Client: The target is a LysR-family regulatory helix-turn-helix protein from an unclassified Variovorax, possibly just one domain of it.

Target sequence: MHQMNSMDMNLLAALDALLSTGSVSAAAERMHLSAPAMSHTLARIREALGDSVLVRAGRKLIPTPRAQAMREPLRRLMADALLLM

Starting antibody Fv, with HC and LC each numbered sequentially: VH: DVQLQESGPSLVKPSQTLSLTCSVTGDLVDEDLWSWIRKFPGNRLEYMGYVDDDGDTTYNPSLKSRISITRDTSKNQYYLDLNSVTTEDTATYYCANGAMEYWGQGTLVTVSA VL: DIVLTQSPATLSVTPGNSVSLSCRASQSVGSYLHWYQQKSHESPRLLIKYASERASGIPSRFRGRGRGTRFRLSINSVETEDFGMYFCQQFSTDHVTFGGGTKLEIK

Computed backbone of the complex, before any changes:
């Protein structure tokens, strides 16, 4: 896993959306970003984590094993962040 | 790393359809958005549109009635069709990935009678 | 459409001097703005991501800044390899647009 100082809350929120939807376009819509912006954001997340995050399995994008393991901690983090706002 | 290569005719007659192929090799990017961009004489760049990971397309409004972007994931290729071309469509055409970090070399398409 | 206006259109500079290029958006694009370099007979090369983040392999003499509607690209101590066209691009909407470009040329 790459150093955490290259990840910020905006990247983590986008990661949560990507893992929750399994779709770049759906994550973009959820985050109120353009699809090009979300595509670039996924590239940033891949670089920061050193992991593919989402891979094609037939017609679907599914989480990698590392990304799947992050889903519950990440969703808890996002829920806690929302409580603070 | 990702490599993109445009291919297709370099000369197209007015009123015909301009058809280009982008072949993608290297690291896989078939889980991404795929774009077409063109550069006119005089160095003006125009984003033409994209096909996303779900297969949905979004086009530049000025081209929407004439443009089609499709892809074939089994060949790792995607395509541009531009209908009813005029001499004003003469440009260098580029394919690029969604983050537009990787671009093809570009192909000059001239529209001339 | 979001119009990006780049200035100056042409910038002549002696190698070793520093320059600053401007890009102004007709409405706020936040930080969803990229800078590209394009040399003669080459494809565009991504220089700066998200207004300020250097792309991989880009020398530290390239620095971007800005947010909203006003953006600048600085090149500290211009080198001969830096001459060419520079474009800003916004991707805050699905209708991606580019600026008209700034030509950086030797004085």
């Amino acid at each position: 896993m790459h150093q955490m100082n290259s990840m910020d809350m905006n990247l983590l929120a986008a990661l949560d959306a990507l893992l929750s939807t399994g779709s770049v376009s759906a994550a973009a819509e959820r985050m109120h970003l353009s699809a090009p912006a979300m595509s670039h954001t996924l590239a940033r997340i891949r670089e920061a984590l050193g992991d593919s995050v989402l891979v094609r399995a037939g017609r679907k994008l599914i989480p990698t094993p590392r990304a799947q393991a992050m889903r519950e901690p990440l969703r808890r983090l996002m829920a806690d962040a929302l409580l603070l706002m | 790393d990702v490599q993109l290569q445009e291919s297709g005719p370099s000369l197209v007659k007015p009123s015909q359809t301009l058809s280009l192929t982008c072949s993608v090799t290297g690291d896989l990017v078939d889980e991404d958005l795929w774009s077409w961009i063109r550069k006119f004489p005089g160095n003006r760049l125009e984003y033409m549109g994209y096909v996303d990971d779900d297969g949905d397309t979004t086009y530049n409004p000025s081209l929407k009635s004439r443009i089609s972007i499709t892809r074939d994931t089994s060949k790792n290729q995607y395509y541009l069709d531009l209908n009813s071309v005029t001499t004003e469509d003469t440009a260098t055409y580029y394919c690029a990935n969604g983050a537009m970090e990787y671009w093809g070399q570009g192909t000059l398409v001239t529209v001339s009678a | 459409d979001i119009v990006l206006t780049q200035s100056p259109a042409t910038l002549s500079v002696t190698p070793g001097n520093s320059v600053s290029l401007s890009c102004r958006a007709s409405q706020s694009v936040g930080s969803y703005l990229h800078w590209y370099q394009q040399k003669s007979h080459e494809s565009p090369r991504l220089l700066i991501k998200y207004a300020s983040e250097r792309a991989s392999g880009i020398p530290s003499r390239f620095r971007g800044r800005g947010r909203g509607t006003r953006f600048r690209l600085s090149i500290n101590s211009v080198e001969t390899e830096d001459f060419g066209m520079y474009f800003c691009q916004q991707f805050s909407t699905d209708h991606v647009t580019f600026g008209g470009g700034t030509k950086l040329e030797i004085k």

Consultant: All the structures and outcomes here are computed predictions about the interface, not measurements.

Client: LC Tyr32, in CDR-L1, rests against target Leu33 and Ala37. Can you predict the consequence of LC p.Tyr32Phe for engagement?

Consultant: Probably no change, so the starting design stays. Phenylalanine keeps both contacts, suggesting that this nonpolar patch needs no hydroxyl.

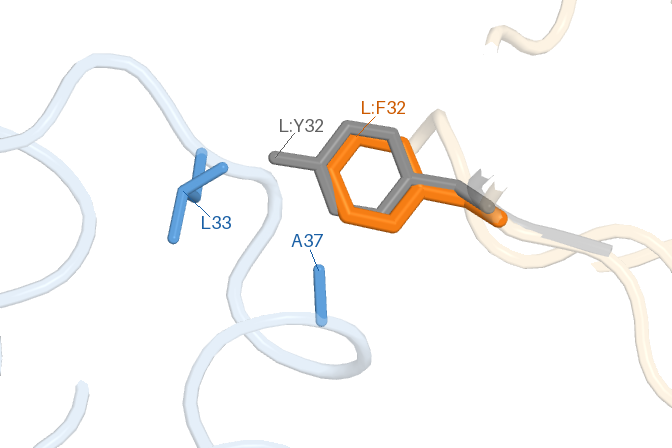
LC p.Tyr32Phe beside target Leu33 and Ala37, with the old side chain gray, the new one orange and target residues blue. These views use one predicted model apiece and draw its polar contacts as dashes; some don't hold up in repeat predictions, and the text doesn't count them.

Client: HC Asp30, in CDR-H1, meets target Arg56 through packing, a salt bridge and a backbone hydrogen bond. Any binding penalty from HC p.Asp30Gly?

Consultant: None predicted, and no bonus, so we leave it. Glycine retains only the backbone bond, so the salt bridge seems dispensable here.

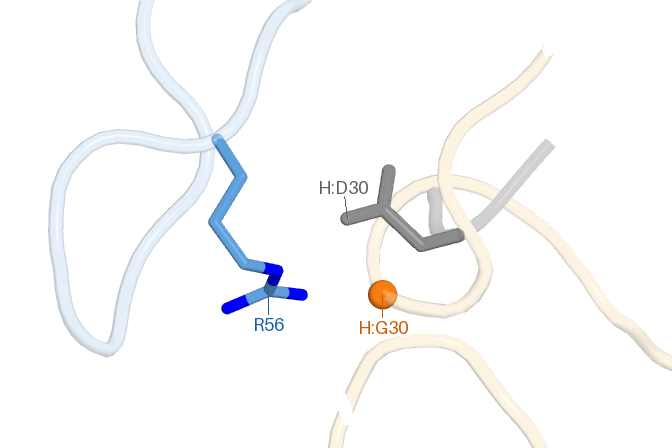
HC p.Asp30Gly beside target Arg56.

Client: LC Thr93, in CDR-L3, grazes target Ser34. What's the verdict on LC p.Thr93Ser?

Consultant: Neutral in the prediction, and not kept. Serine brushes target Ser34 and Pro36, so the missing methyl probably contributed little.

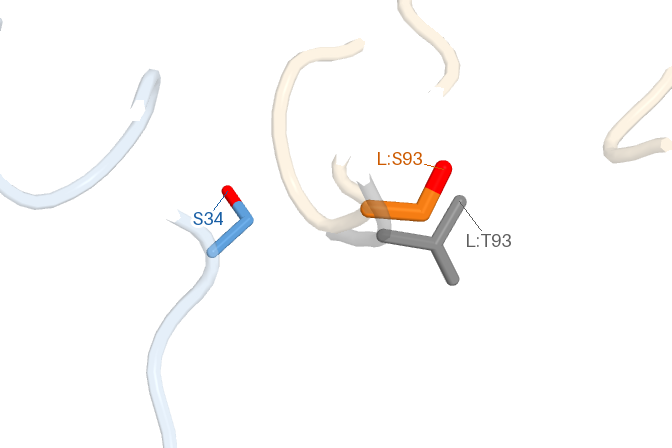
LC p.Thr93Ser beside target Ser34.

Client: HC Gly98, in CDR-H3, skims target Pro36 and Ser39, LC Tyr32 contacts Leu33 and Ala37, and LC Glu53 pairs with Arg44. What happens with HC p.Gly98Tyr/LC p.Tyr32Ile/LC p.Glu53Asp?

Consultant: Predicted binding gets far weaker, and we discard the variant. It has no reliable docked position. Tyrosine may crowd the target helix where glycine fitted, but any of these mutations could be responsible.

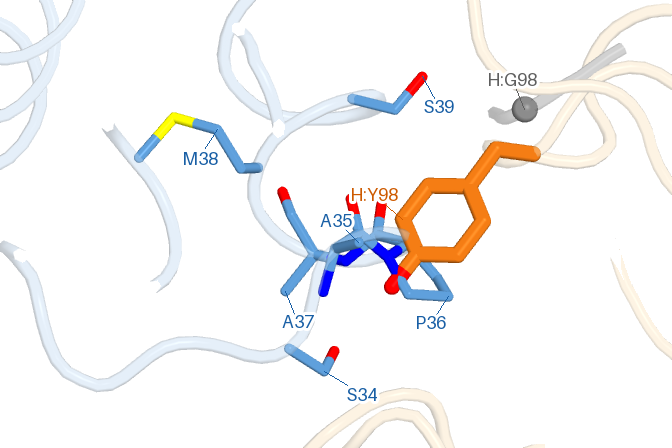
HC p.Gly98Tyr laid onto the earlier design's pose, beside target residues Ser34 through Ser39.

Client: HC Asp53, in CDR-H2, hydrogen-bonds to the backbone of target Val24 and Ser25 and touches Val24 and Leu61. Suppose we introduce HC p.Asp53Val?

Consultant: Predicted binding stays put, so we keep aspartate. Valine loses those bonds but still touches target Val24 and Leu61, and its backbone bonds to Arg56. Nonpolar packing may offset the loss.

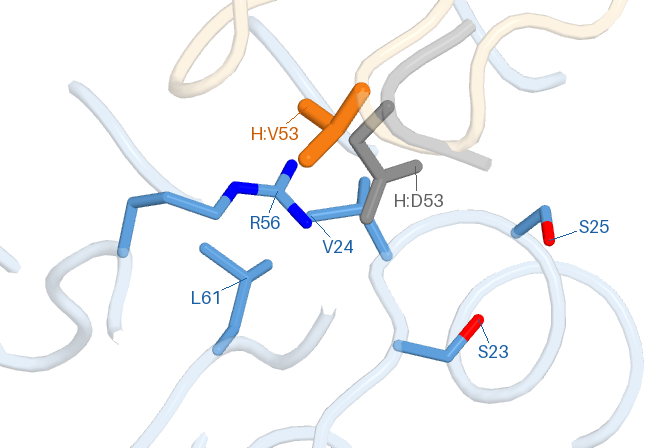
HC p.Asp53Val among target Val24, Ser25, Arg56 and Leu61.

Client: What would HC p.Asp53Leu, replacing that same backbone-bonding aspartate, mean for engagement?

Consultant: Probably no change, and it isn't adopted. Leucine makes the same contacts as valine, so this site appears to accept either hydrogen bonding or a hydrophobic side chain.

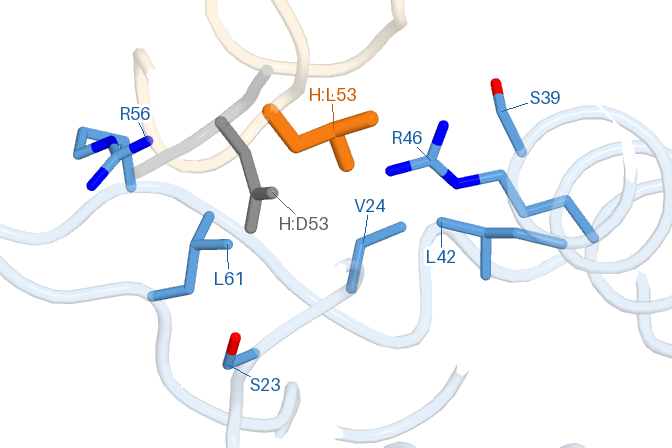
HC p.Asp53Leu near target Val24, Arg56 and Leu61.

Client: Next door, HC Asp54 hydrogen-bonds to target Ser23 and Ser25. Any penalty from HC p.Asp54Glu?

Consultant: None; it's a predicted bonus, making this the best design so far. Yet glutamate only brushes target Gly22 and Ser23. Meanwhile, HC Asp30 trades its Arg56 salt bridge for contacts with target Arg46, Val55 and the Arg56 backbone. That shift might help, but the local contacts don't explain the gain.

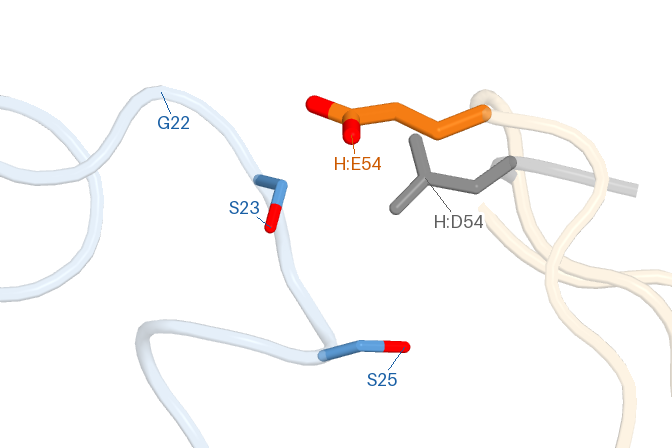
HC p.Asp54Glu beside target Gly22, Ser23 and Ser25.

Client: LC Ser92, in CDR-L3, lightly touches target Ser34. What's the verdict on adding LC p.Ser92Arg?

Consultant: Unfavourable, with weaker predicted binding, so we set it aside. Arginine merely skims target His32, Leu33 and Ser34, while HC Asp30 returns to its earlier contacts. No clear local cause emerges.

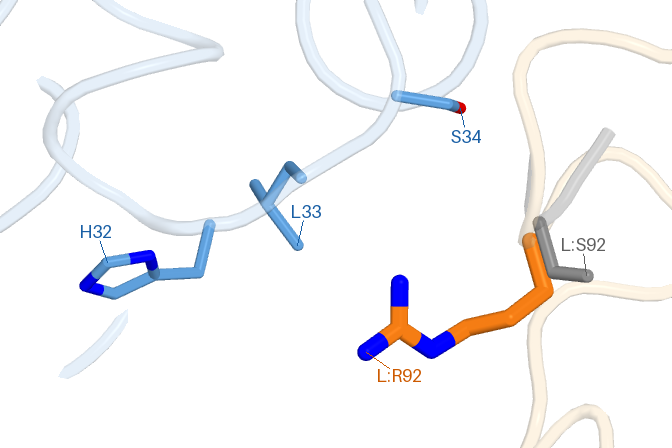
LC p.Ser92Arg beside target His32, Leu33 and Ser34.

Client: LC Phe91 lies against target Ala37, and its backbone bonds to Ser34. What happens if we go with LC p.Phe91Asp?

Consultant: Nothing really; predicted binding is roughly unchanged, and phenylalanine stays. Aspartate preserves the backbone bond and touches target Pro36 and Ala37, so the ring appears optional.

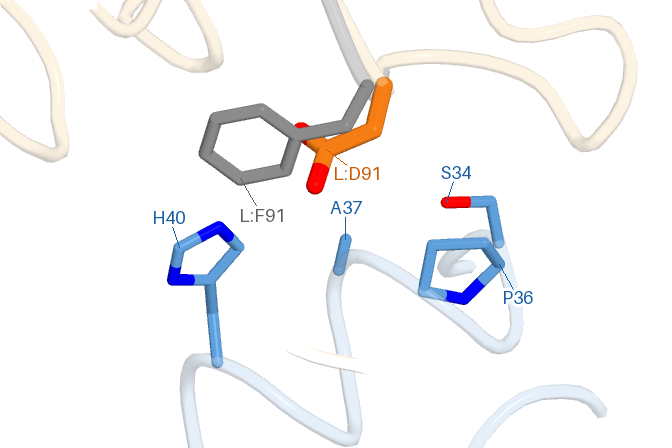
LC p.Phe91Asp near target Ser34, Pro36, Ala37 and His40.

Client: LC Tyr50, in CDR-L2, leans on target His40. Suppose we introduce LC p.Tyr50Asp?

Consultant: Predicted binding increases, and this becomes the best design so far. Aspartate still touches target His40, now hydrogen-bonds to it, and forms a salt bridge with Arg44. Those residues sit one helical turn apart, so a carboxylate can reach both, which probably explains the gain.

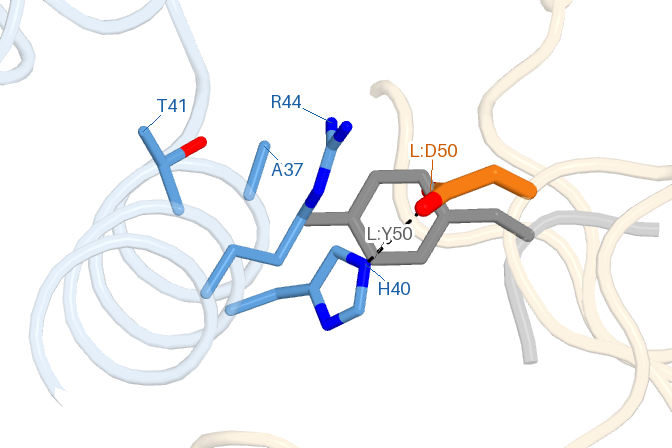
LC p.Tyr50Asp beside target His40 and Arg44.

Client: HC Asp30 now pairs with target Arg56, HC Tyr50 covers Ala35 and Pro36, and LC Asp50 holds His40 and Arg44. What do you predict for HC p.Asp30Glu/HC p.Tyr50Thr/LC p.Asp50Glu?

Consultant: Probably weaker engagement, so none is retained. Both glutamates keep their salt bridges, though HC Glu30 loses the backbone bond. HC Thr50 makes no lasting contact. Losing the ring against target Pro36 is a plausible cause, but it isn't isolated.

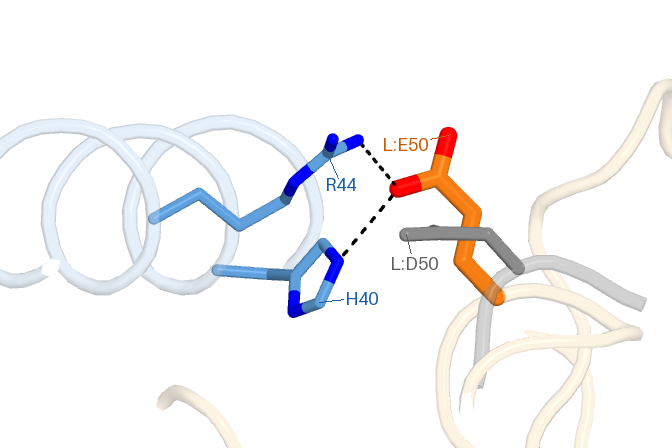
LC p.Asp50Glu beside target His40 and Arg44.

Client: HC Glu31 touches target Val55, Arg56 and Leu61 and bonds to the Arg56 backbone. LC Tyr32 contacts Leu33 and Ala37, and LC Ser92 grazes Ser34. Any penalty from HC p.Glu31Asp/LC p.Tyr32Phe/LC p.Ser92Arg?

Consultant: None; a bonus is predicted, and all three enter the best design so far. HC Asp31 forms a salt bridge with target Arg46 and bonds through its backbone to Arg56. LC Phe32 keeps its packing, LC Arg92 remains peripheral, and HC Asp30 shifts toward target Arg46 and Val55 again. The new salt bridge is a tempting explanation, since the LC mutations didn't help singly. But those were on earlier designs, so credit belongs to the combination.

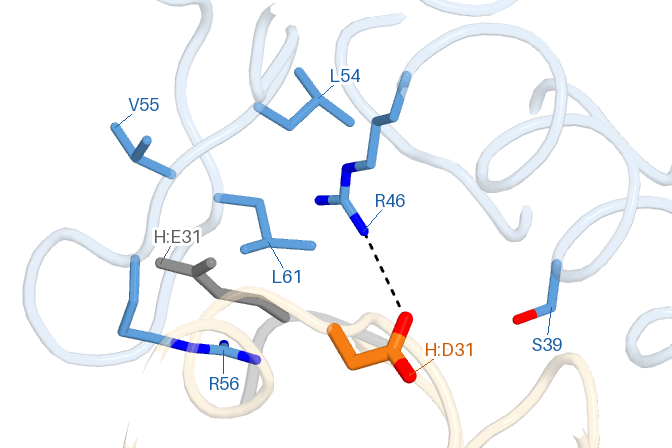
HC p.Glu31Asp near target Arg46, Val55, Arg56 and Leu61.

Client: HC Leu33 and HC Tyr50 both cover target Ala35 and Pro36, while HC Ala99 touches His40. What's the verdict on HC p.Leu33Met/HC p.Tyr50Val/HC p.Ala99Asn?

Consultant: Very unfavourable, with far weaker predicted binding, so it's dropped. HC Met33 touches target Val24, Ala35 and Ser39 but leaves Pro36. HC Val50 has no stable contact, and HC Asn99 stays against His40. Uncovering the proline may be costly, though the mutations can't be separated.

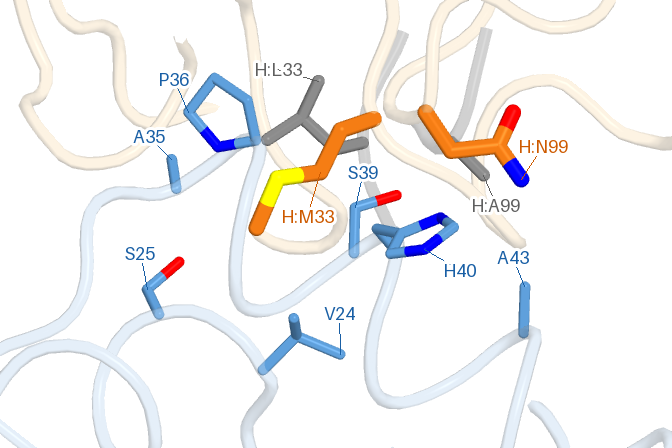
HC p.Leu33Met/HC p.Ala99Asn near target Val24, Ala35, Pro36, Ser39 and His40.

Client: HC Asp52 hydrogen-bonds to target Ser25. LC Phe91 bonds to Ser34 and touches Pro36, Ala37 and His40, and LC Thr93 grazes Ser34. What happens with HC p.Asp52Leu/LC p.Phe91Gln/LC p.Thr93His?

Consultant: Binding is expected to weaken, so we pass. Both new LC residues keep the old contacts, while HC Leu52 rests on target Val24 and Ser25 without the hydrogen bond. HC Asp30 and HC Asp31 also lose bonds to target Arg56. These polar losses may matter, but no single mutation can be blamed.

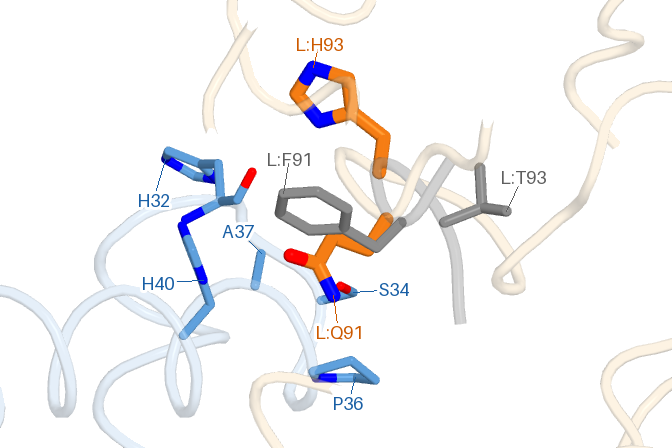
LC p.Phe91Gln/LC p.Thr93His near target Ser34, Pro36, Ala37 and His40.

Client: HC Asp30 currently touches target Val55 and bonds to Arg46 and the Arg56 backbone. Suppose we introduce HC p.Asp30Ser?

Consultant: Predicted binding decreases, so aspartate stays. Serine only rests against target Arg56, and HC Asp31 loses its Arg46 salt bridge. Glycine was tolerated in the starting design, so this aspartate may matter mainly in supporting the loop's newer arrangement.

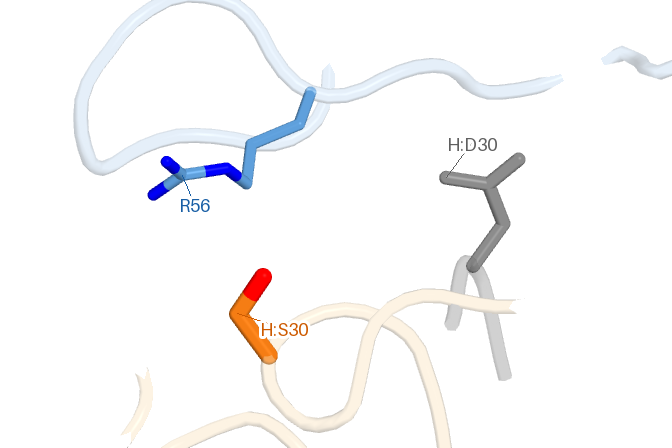
HC p.Asp30Ser beside target Arg56, with the old binder laid onto the new pose.

Client: LC Ser31, in CDR-L1, has no consistent target contact. What would LC p.Ser31Asn do to engagement?

Consultant: Probably nothing, and it isn't kept. Asparagine makes no steady contact either, which likely explains the indifference.

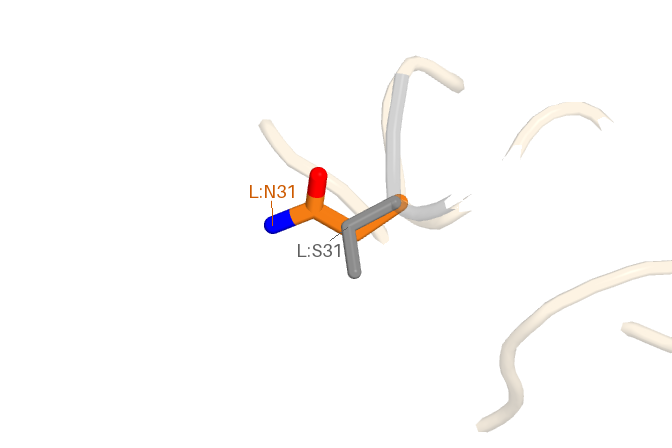
LC p.Ser31Asn, with no target residue close enough to draw.

Client: Which design comes out best overall?

Consultant: The one carrying HC p.Glu31Asp/HC p.Asp54Glu/LC p.Tyr32Phe/LC p.Tyr50Asp/LC p.Ser92Arg. It has a confidently modelled interface and far better predicted binding than the start.

Its sequence is: VH: DVQLQESGPSLVKPSQTLSLTCSVTGDLVDDDLWSWIRKFPGNRLEYMGYVDDEGDTTYNPSLKSRISITRDTSKNQYYLDLNSVTTEDTATYYCANGAMEYWGQGTLVTVSA VL: DIVLTQSPATLSVTPGNSVSLSCRASQSVGSFLHWYQQKSHESPRLLIKDASERASGIPSRFRGRGRGTRFRLSINSVETEDFGMYFCQQFRTDHVTFGGGTKLEIK

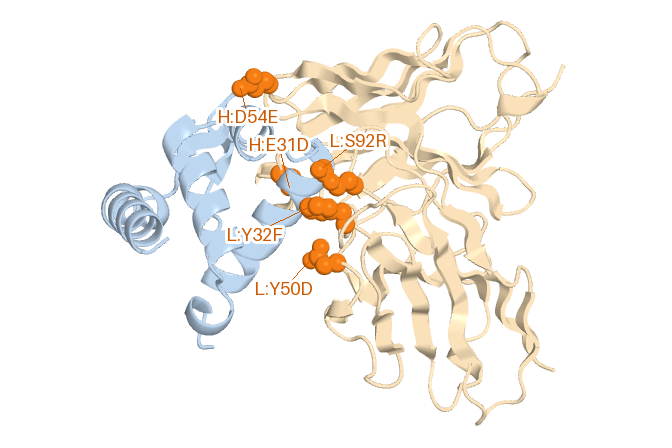
The whole final complex, with the target pale blue, the binder pale orange and side chains that differ from the start as orange spheres.

Client: What does this target want from a binder?

Consultant: The predictions favour a nonpolar centre flanked by acidic side chains. HC Leu33, HC Tyr50 and LC Val96 cover target Pro36, while a ring at LC position 32 meets Leu33 and Ala37. On one flank, LC Asp50 engages target His40 and Arg44, the most readily explained gain, and LC Lys49 pairs with Glu47. On the other, HC Asp30 and HC Asp31 hold target Arg46 and the strand at Val55 and Arg56. HC Asp52 bonds to target Ser25, and glutamate is preferred to aspartate at HC position 54, near Ser23.

HC position 53 and LC position 91 appear more forgiving. The predictions argue against serine at HC position 30 once HC Asp31 is present. More tentatively, because these changes only came in combinations, they discourage shrinking HC Tyr50, making HC Asp52 hydrophobic or putting bulk at HC Gly98.